Fitting an antibody to a phage tail assembly chaperone

How do you grip a surface that is both greasy and positively charged? This site on a phage tail tube assembly chaperone from Leuconostoc is mostly helical, with a tryptophan and several aliphatic side chains set among lysines and an arginine. A binder has to cover the hydrophobic parts while leaving the charges with water or a polar partner. Ours is an antibody Fv, made of a VH and a VL domain.

Target sequence: MSVKIMSVKINVAKELGIKKAIEVEPTNKVVRNTWKFQKTQVKMSINQATRGDSEEAIEEMLDSMLATQDETISYVTDTLRLTSAQAKKIDDMTFNETVDLANKISAKILGIETVEATEEEVGLEA

Starting Fv: VH: QVQLVQSGAEVKKPGASVKVSCKAFGYTFTKGFIHWVRQAPGQGLEWVGWILVKVGVTNYAQKFQGRVTMTRDTSISTAYMELSRLRSDDTAVYYCARLASPVHGLDIWGQGTMVTVSS VL: DIQMTQSPSSVSASVGDRVTIACRASESVFIFVNWYQQRPGKAPQLLIYAASTLQSGVPSRFSGSGSGTDFTLTINSLQPEDFATYYCQQNYDGDLTFGGGTKLEIK

Folding the sequences together gives this model.
């Protein structure tokens, strides 16, 4: 099938030690999971930005971060189709590093920029 | 500036097809999505579907599944929506609109294309 | 499909008034509700995204709030150009739906 018109190449050598860029075929499932991850990113960001100083607010933020960790790891492993051995390398990553990797993946698939990628996009509008 | 410019009004008979174009100016067309939204006379907004421009993946509202096809030509920064087997209740203004990312809104809209289906 | 129920369907108000428009989702959409203004004969324009974030260029008299299922758009100190139809819209799961609209008319 030649519908694989726009495979996306993602370099993960820094994060996972995989020197060859991983080709991701942007199926409906991949795009929908990327949509969900983008929502997760906003959820995390909003909870941090609007967090009060109360014990309840801090607990809610921590619960939100814990609830999204498995989602973020699953997004990375499923989207890149990592083997079990490759996925275990994520265990050696910090949460922020895992989020940064997920952000790189999602930005490449959607053709959009995250906060870090926005700086690279400056000057592309015509 | 940043804008979406749509093709002109269409008059069609029931059973025909229509293809509406949407040309992008002033931004990187391959970043984000183009959505199609329609509005029947005197009615509200109804989402038809989207295309992820860079890769060409589409998602259609259930109501239109099997009758709508969304495509794009990145060499001319143009998105298309084709609706087949037209019926009178497809009479509406059809808008294209940009979604920069799933966490934003539809921030740039075309001027709309009136499609009239009558015998 | 996530249904968006908008109320009221119309409201009459005077310049200078404060108006609040409500939108309810049939299931939680967290904060992923956007608001649009549509003037007669024109395409919609984005006012607010992510429940409360003002789109660039939108006057500060517009504000939005809510999360989960209940959302509001508030217009403080109505201006003549604010008489239009307003729509809420969710984009939580990639299948977008709009509310039925609220027509804001001059009293």
């Amino acid at each position: 099938m030649s519908v694989k018109i726009m495979s996306v190449k993602i370099n993960v050598a820094k994060e996972l030690g995989i020197k060859k860029a991983i080709e991701v075929e942007p199926t409906n499932k991949v795009v929908r999971n990327t949509w969900k991850f983008q929502k997760t990113q906003v959820k995390m960001s909003i909870n941090q930005a609007t967090r009060g100083d109360s014990e309840e607010a801090i607990e809610e933020m921590l619960d939100s971060m814990l609830a999204t960790q498995d989602e973020t790891i699953s997004y990375v492993t499923d989207t890149l189709r990592l083997t079990s051995a490759q996925a275990k390398k994520i265990d050696d990553m910090t949460f922020n590093e895992t989020v940064d990797l997920a952000n790189k993946i999602s930005a490449k698939i959607l053709g959009i920029e995250t906060v870090e990628a926005t700086e690279e996009e400056v000057g592309l509008e015509a | 500036q940043v804008q979406l410019v749509q093709s002109g009004a269409e008059v069609k008979k029931p059973g025909a097809s229509v293809k509406v174009s949407c040309k992008a100016f002033g931004y990187t067309f391959t970043k984000g999505f183009i959505h199609w939204v329609r509005q029947a006379p005197g009615q509200g907004l109804e989402w038809v579907g989207w295309i992820l421009v860079k890769v060409g993946v589409t998602n259609y509202a259930q109501k239109f599944q099997g009758r709508v096809t969304m495509t794009r030509d990145t060499s001319i920064s143009t998105a298309y929506m084709e609706l087949s087997r037209l019926r009178s209740d497809d009479t509406a203004v059809y808008y294209c609109a940009r979604l920069a990312s799933p966490v934003h809104g539809l921030d740039i809209w075309g001027q709309g294309t009136m499609v009239t289906v009558s015998s | 499909d996530i249904q968006m129920t908008q109320s009221p369907s119309s409201v009459s108000a005077s310049v200078g008034d404060r108006v609040t428009i409500a939108c309810r989702a049939s299931e939680s959409v967290f904060i992923f509700v956007n608001w649009y203004q549509q003037r007669p004969g024109k395409a919609p324009q984005l006012l607010i995204y992510a429940a409360s974030t003002l789109q660039s260029g939108v006057p500060s008299r517009f504000s939005g709030s809510g999360s989960g299922t209940d959302f509001t758009l508030t217009i403080n100190s109505l201006q003549p150009e604010d008489f239009a139809t307003y729509y809420c819209q969710q984009n939580y799961d990639g299948d977008l739906t709009f509310g039925g609209g609220t027509k804001l008319e001059i009293k």

Every structure and binding outcome here comes from computational prediction, and none is measured. Residues are numbered sequentially along each chain, without an antibody numbering scheme. Antibody residues carry a VH or VL label, and unlabelled residues belong to the target. Each design is built on and compared with the current lead, initially the starting Fv.

The first design carries VH T58L, replacing a CDR-H2 threonine that only grazes Asn28. Does the antibody bind more or less tightly?

Result: Apparently neither; predicted binding is about the same, and the lead stays. The leucine brushes Met1, Val3 and Asn28, probably too lightly to matter.

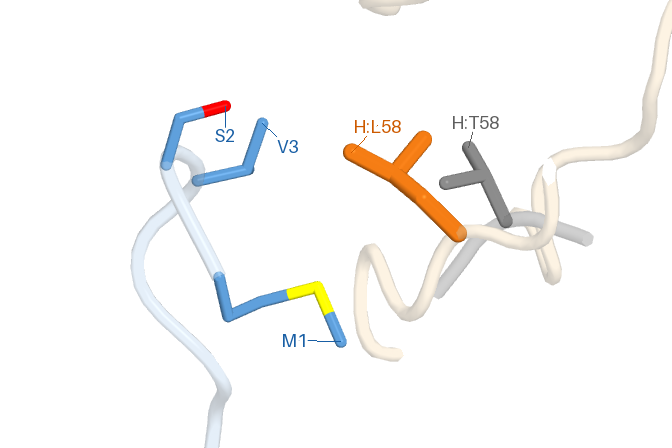
VH T58L beside Met1, Ser2 and Val3, with the old side chain in gray, the new one in orange and target residues in blue. The close-ups each come from a single predicted structure, whose polar contacts are dashed; a bond that most other predictions lack is treated as absent in the text.

Also in CDR-H2, VH Leu52 rests against Val31 and Leu110. Would VH L52I be a step backward?

Result: No, the prediction is more like standing still, so leucine stays. Isoleucine covers the same two residues, suggesting that either shape suits this hydrophobic patch.

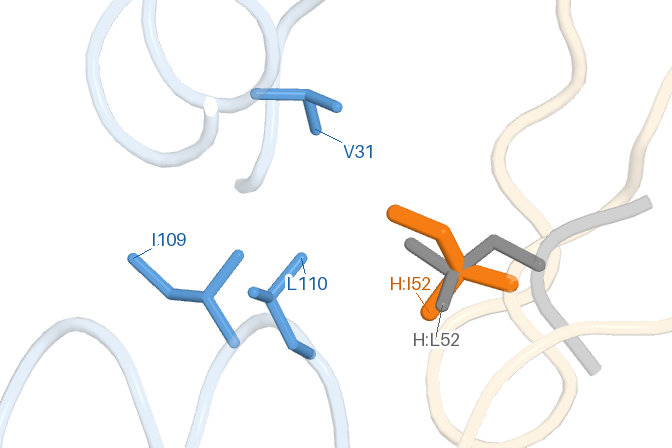
VH L52I with target Val31, Ile109 and Leu110.

The next design combines VH Y27N, K31A and F33G in CDR-H1. The tyrosine has no steady target contact, the lysine lies against Gly111, and the phenylalanine meets Trp35 and Leu110. Is this variant a weaker or stronger partner?

Result: Neither, as modelled, and it is set aside. The alanine touches Ile112, the glycine makes no steady contact, and the antibody shifts, with VH Asn59 gaining a hydrogen bond to Asn28. The new contacts may offset the lost ring.

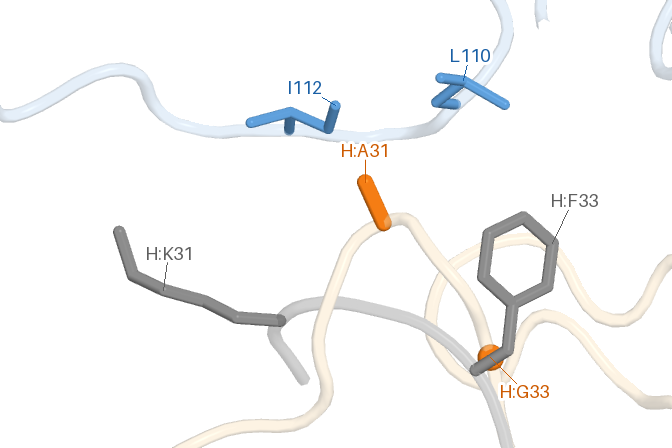
VH K31A and F33G near target Leu110 and Ile112, with the old binder laid onto the new pose.

In CDR-L3, the backbone of VH's partner-chain residue VL Asp93 hydrogen-bonds to Arg32. Would swapping in VL D93Q be an upgrade?

Result: No, a predicted downgrade, and aspartate stays. The complex cannot be modelled with confidence, so contacts offer no explanation.

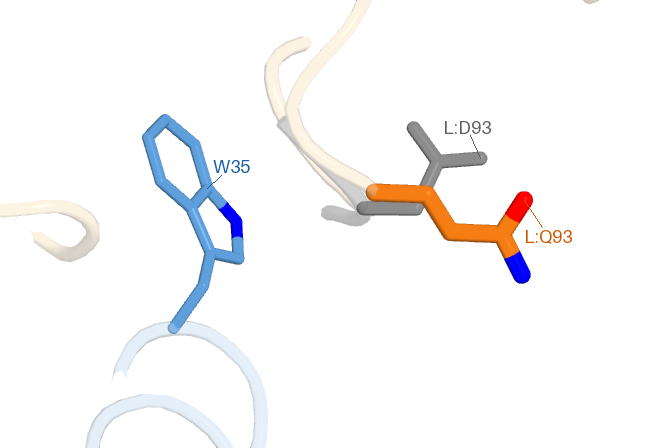
VL D93Q with target Trp35.

Next door, VL Gly94 makes only glancing contact with Trp35. Does VL G94P reduce affinity?

Result: No, predicted affinity rises sharply, and this becomes the current lead. Proline presses against Arg32 and Trp35, although two nearby hydrogen bonds disappear. Its ring plausibly supplies packing that glycine cannot, while stiffening the loop.

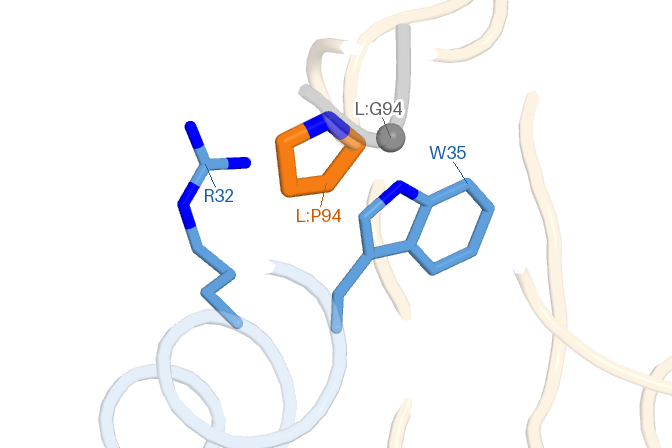
VL G94P with target Arg32 and Trp35.

In this lead, VH Leu52 touches Val31, Ile109 and Leu110. Is VH L52Q affinity-enhancing, affinity-reducing or neutral?

Result: Affinity-reducing, by prediction, so it is dropped. Glutamine hydrogen-bonds to the backbone of Leu110 and Gly111 but keeps only Leu110 as a packing partner. The new bonds apparently fail to repay the lost hydrophobic contact.

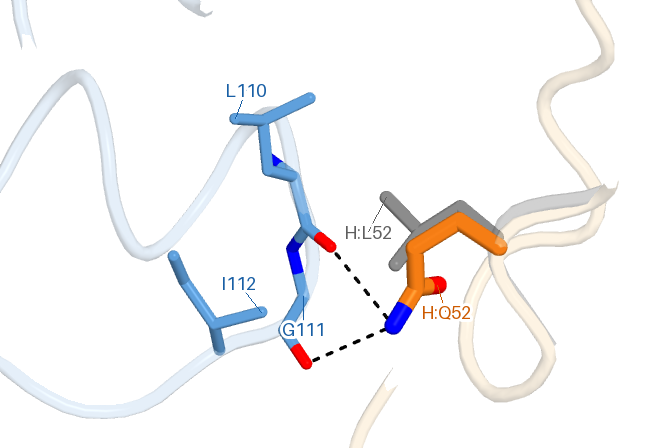
VH L52Q near target Leu110, Gly111 and Ile112, with the old binder laid onto the new pose.

Now VH L52F comes with VH P102G and VL D93L. The leucine sits on that same patch, and the aspartate skims Arg32 and Trp35. The CDR-H3 proline contacts Trp35, Gln38 and Leu110, with a backbone hydrogen bond to Lys39. Is binding tighter or looser?

Result: Looser, the prediction says, and the lead stands. Phenylalanine keeps Val31 and Leu110, the new leucine grazes Trp35, and glycine makes backbone hydrogen bonds to Gln38 and Lys39 without proline's packing. That loss is a plausible cause, but no single mutation can be blamed.

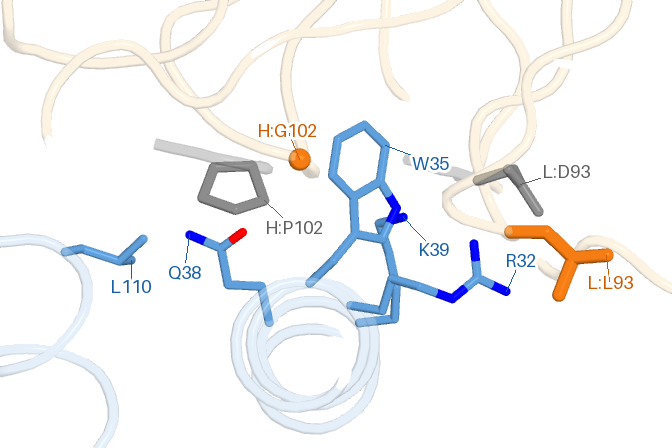
VH P102G and VL D93L with target Arg32, Trp35, Gln38, Lys39 and Leu110.

VH Leu99, in CDR-H3, leans on Trp35. Would VH L99M set the binder back?

Result: No, computed binding holds about level, and the lead is unchanged. Methionine meets the same tryptophan and seems to do the same hydrophobic job.

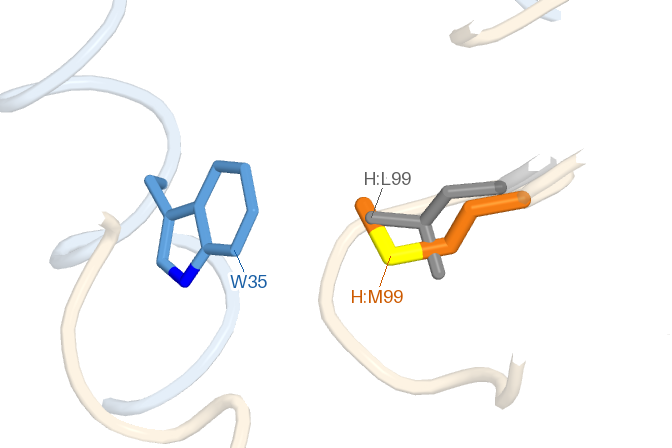
VH L99M with target Trp35.

Another design joins VH L99M to VH P102W and VL N91D. The leucine touches Trp35, while the proline touches Trp35, Gln38 and Leu110 and bonds to Lys39. The CDR-L3 asparagine makes backbone hydrogen bonds to Trp35 and Lys39. Is this a weaker or stronger partner?

Result: Stronger, as predicted by the model, and all three mutations enter the current lead. In a shifted pose, methionine stays on Trp35, tryptophan adds packing against Lys39 to proline's contacts, and aspartate adds a salt bridge to Lys39. Since VH L99M alone is neutral, the larger ring, the charge pair or both probably account for the gain.

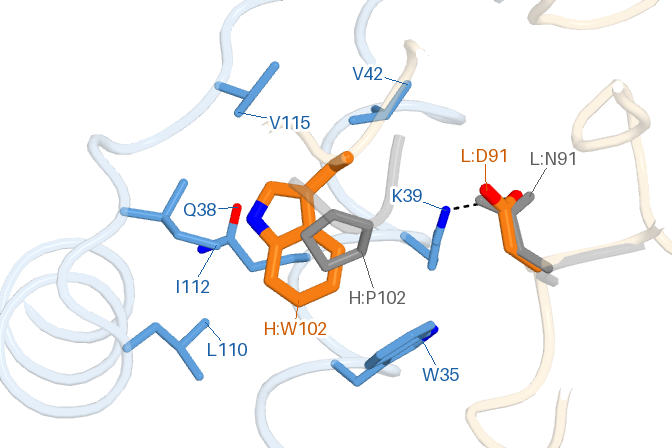
VH P102W and VL N91D with target Trp35, Gln38, Lys39, Val42 and Leu110, with the old binder laid onto the new pose.

VH Val55 in CDR-H2 contacts Pro26, VH Val103 in CDR-H3 contacts Val42, and VL Asp91 pairs with Lys39. Suppose we swap in VH V55H, VH V103N and VL D91N. Is that an upgrade?

Result: No, a computed downgrade, and none is kept. Histidine retains Pro26 and hydrogen-bonds to the Ile109 backbone, but VH Asn103 merely skims Lys39 and the salt bridge is gone. The losses may outweigh the new bond, though the three effects cannot be separated.

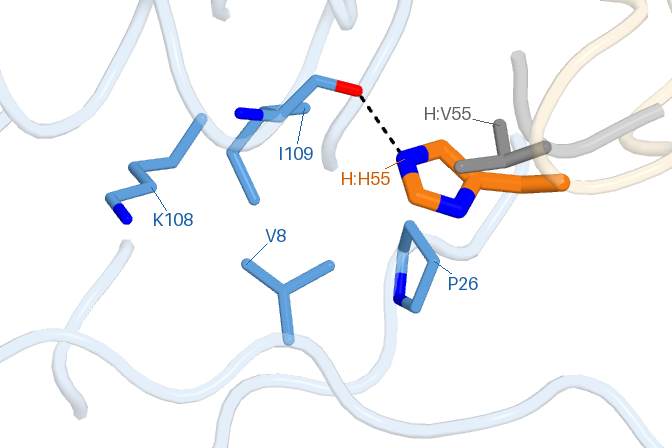
VH V55H with target Val8, Pro26, Lys108 and Ile109.

In CDR-L1, VL Phe30 lies across Lys43 and Ile46. Does VL F30N reduce affinity?

Result: Yes, predicted affinity falls, so phenylalanine stays. Asparagine keeps Lys43 but loses Ile46, and a new salt bridge from VL Asp93 to Lys36 does not rescue the design. This stretch of helix seems to prefer broad nonpolar cover.

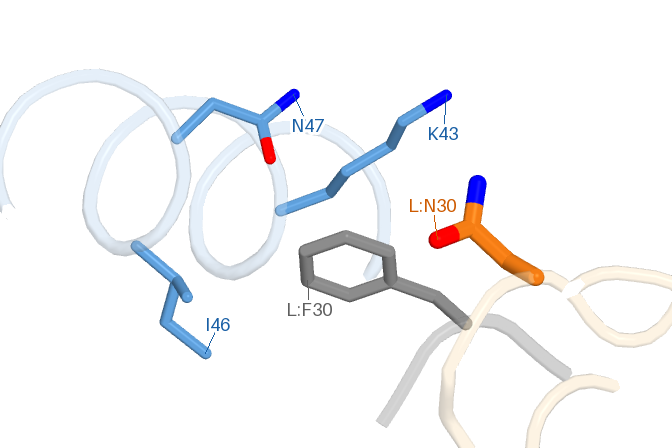
VL F30N with target Lys43, Ile46 and Asn47.

VH V55I adds one carbon to the valine resting on Pro26. Does it count as enhancing, reducing or neutral?

Result: Neutral for modelled affinity, and it is not carried forward. The pose shifts and VH Trp102 gains a hydrogen bond to Gln38, but isoleucine itself finds no partner beyond Pro26.

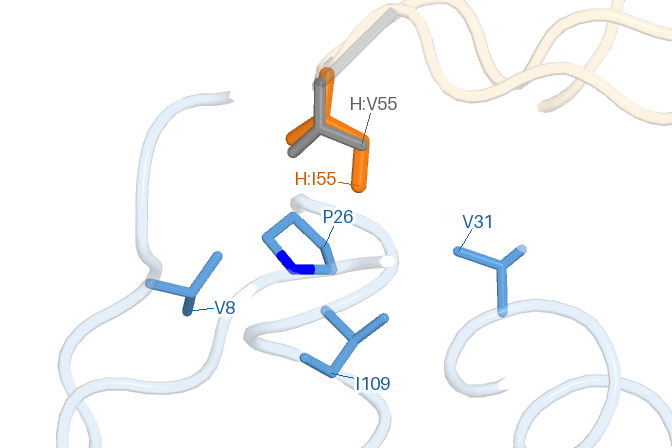
VH V55I with target Val8, Pro26, Val31 and Ile109.

VH V55R replaces the same valine on Pro26 with a long, charged side chain. Does the antibody bind more or less tightly?

Result: More tightly, according to the prediction, making this the current lead. Arginine keeps Pro26 and hydrogen-bonds to the backbone of Lys108 and Ile109, at a helix end where free carbonyls suit a positive donor. VH Trp102 also bonds to Gln38, but it does so in the neutral isoleucine design too, so arginine's own bonds are the likelier explanation.

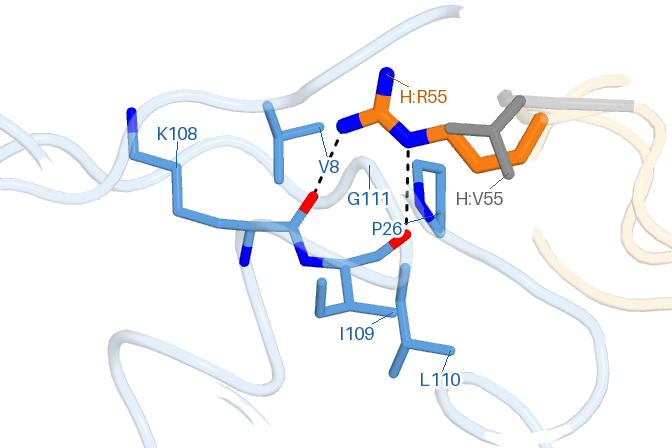
VH V55R with target Pro26, Lys108, Ile109, Leu110 and Gly111.

Next come VH V57Y, VL Y92F and VL D93E together. The CDR-H2 valine touches Pro26 and Val31. In CDR-L3, the tyrosine rests on Lys39 with a backbone hydrogen bond to Trp35, and the aspartate brushes Arg32 and Trp35. Would this be a step backward?

Result: No, expected binding hardly moves, and the lead stays. VH Tyr57 adds packing and a hydrogen bond at Ile109, VL Phe92 preserves its predecessor's contacts, and glutamate grazes Trp35. As the pose shifts, VH Phe33 and VH Leu52 lose Val31, so gains and losses may cancel.

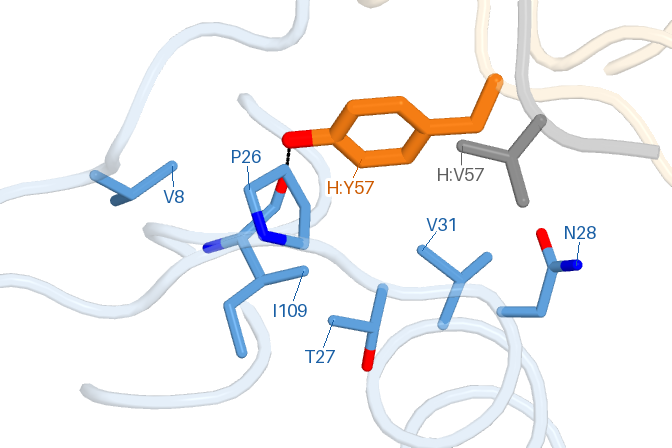
VH V57Y with target Pro26, Thr27, Asn28, Val31 and Ile109.

VH Trp50, in CDR-H2, sits against Val31 and Trp35. Is the VH W50D variant a weaker or stronger partner?

Result: Weaker in the model, so tryptophan stays. Aspartate hardly reaches Trp35, probably leaving a gap and a charge beside nonpolar surface.

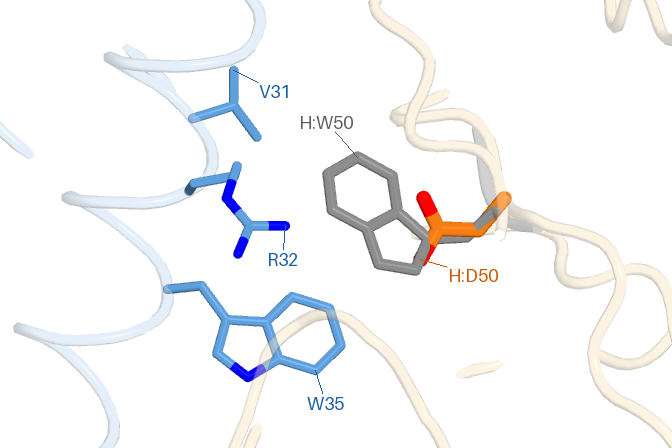
VH W50D with target Val31, Arg32 and Trp35.

VL Pro94 now nestles against Arg32, Trp35 and Lys36. Would VL P94E be an upgrade?

Result: No, a large predicted downgrade, and proline stays. No reliable binding arrangement emerges, so there are no new contacts to interpret. Presumably an acid, even near two basic residues, cannot replace proline's shape and rigidity.

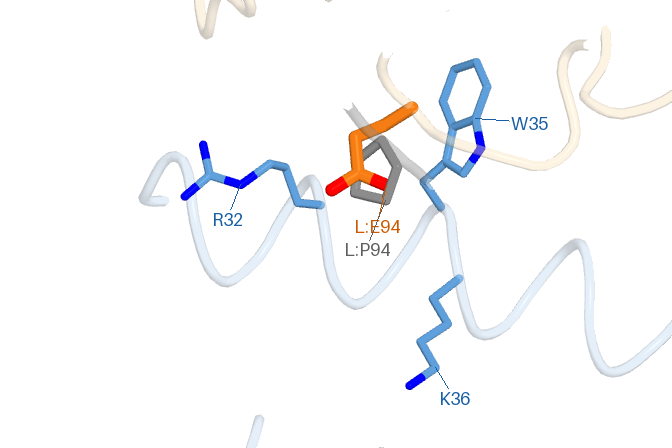
VL P94E with target Arg32, Trp35 and Lys36.

The best design overall carries VH V55R, L99M and P102W with VL N91D and G94P. It is predicted to bind far better than the starting Fv, through a confidently modelled interface.

Final Fv: VH: QVQLVQSGAEVKKPGASVKVSCKAFGYTFTKGFIHWVRQAPGQGLEWVGWILVKRGVTNYAQKFQGRVTMTRDTSISTAYMELSRLRSDDTAVYYCARMASWVHGLDIWGQGTMVTVSS VL: DIQMTQSPSSVSASVGDRVTIACRASESVFIFVNWYQQRPGKAPQLLIYAASTLQSGVPSRFSGSGSGTDFTLTINSLQPEDFATYYCQQDYDPDLTFGGGTKLEIK

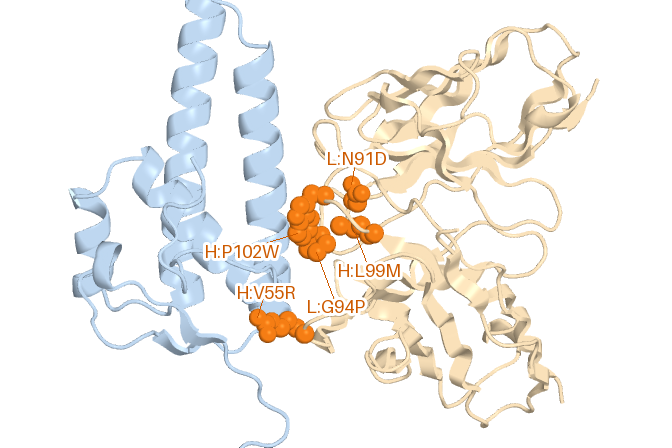
The final complex, with the target in pale blue, the binder in pale orange and side chains that differ from the start as orange spheres.

So what does this target want? The predictions favor a hydrophobic enclosure for Trp35, built from proline at VL 94, tryptophans at VH 50 and VH 102, leucine or methionine at VH 99, and VL Leu96. On the flanks they favor leucine or isoleucine at VH 52, against Val31 and Leu110, and a nonpolar ring at VL 30, across Lys43 and Ile46.

The favored charges have specific partners: VL Asp91 meets Lys39, VL Asp95 meets Arg32, and VH Arg55 reaches the backbone of Lys108 and Ile109. Of these, only the arginine is tested alone. The predictions argue against polar replacements at VH 50, VH 52 and VL 30, even when new polar contacts appear, and most strongly against glycine or glutamate at VL 94.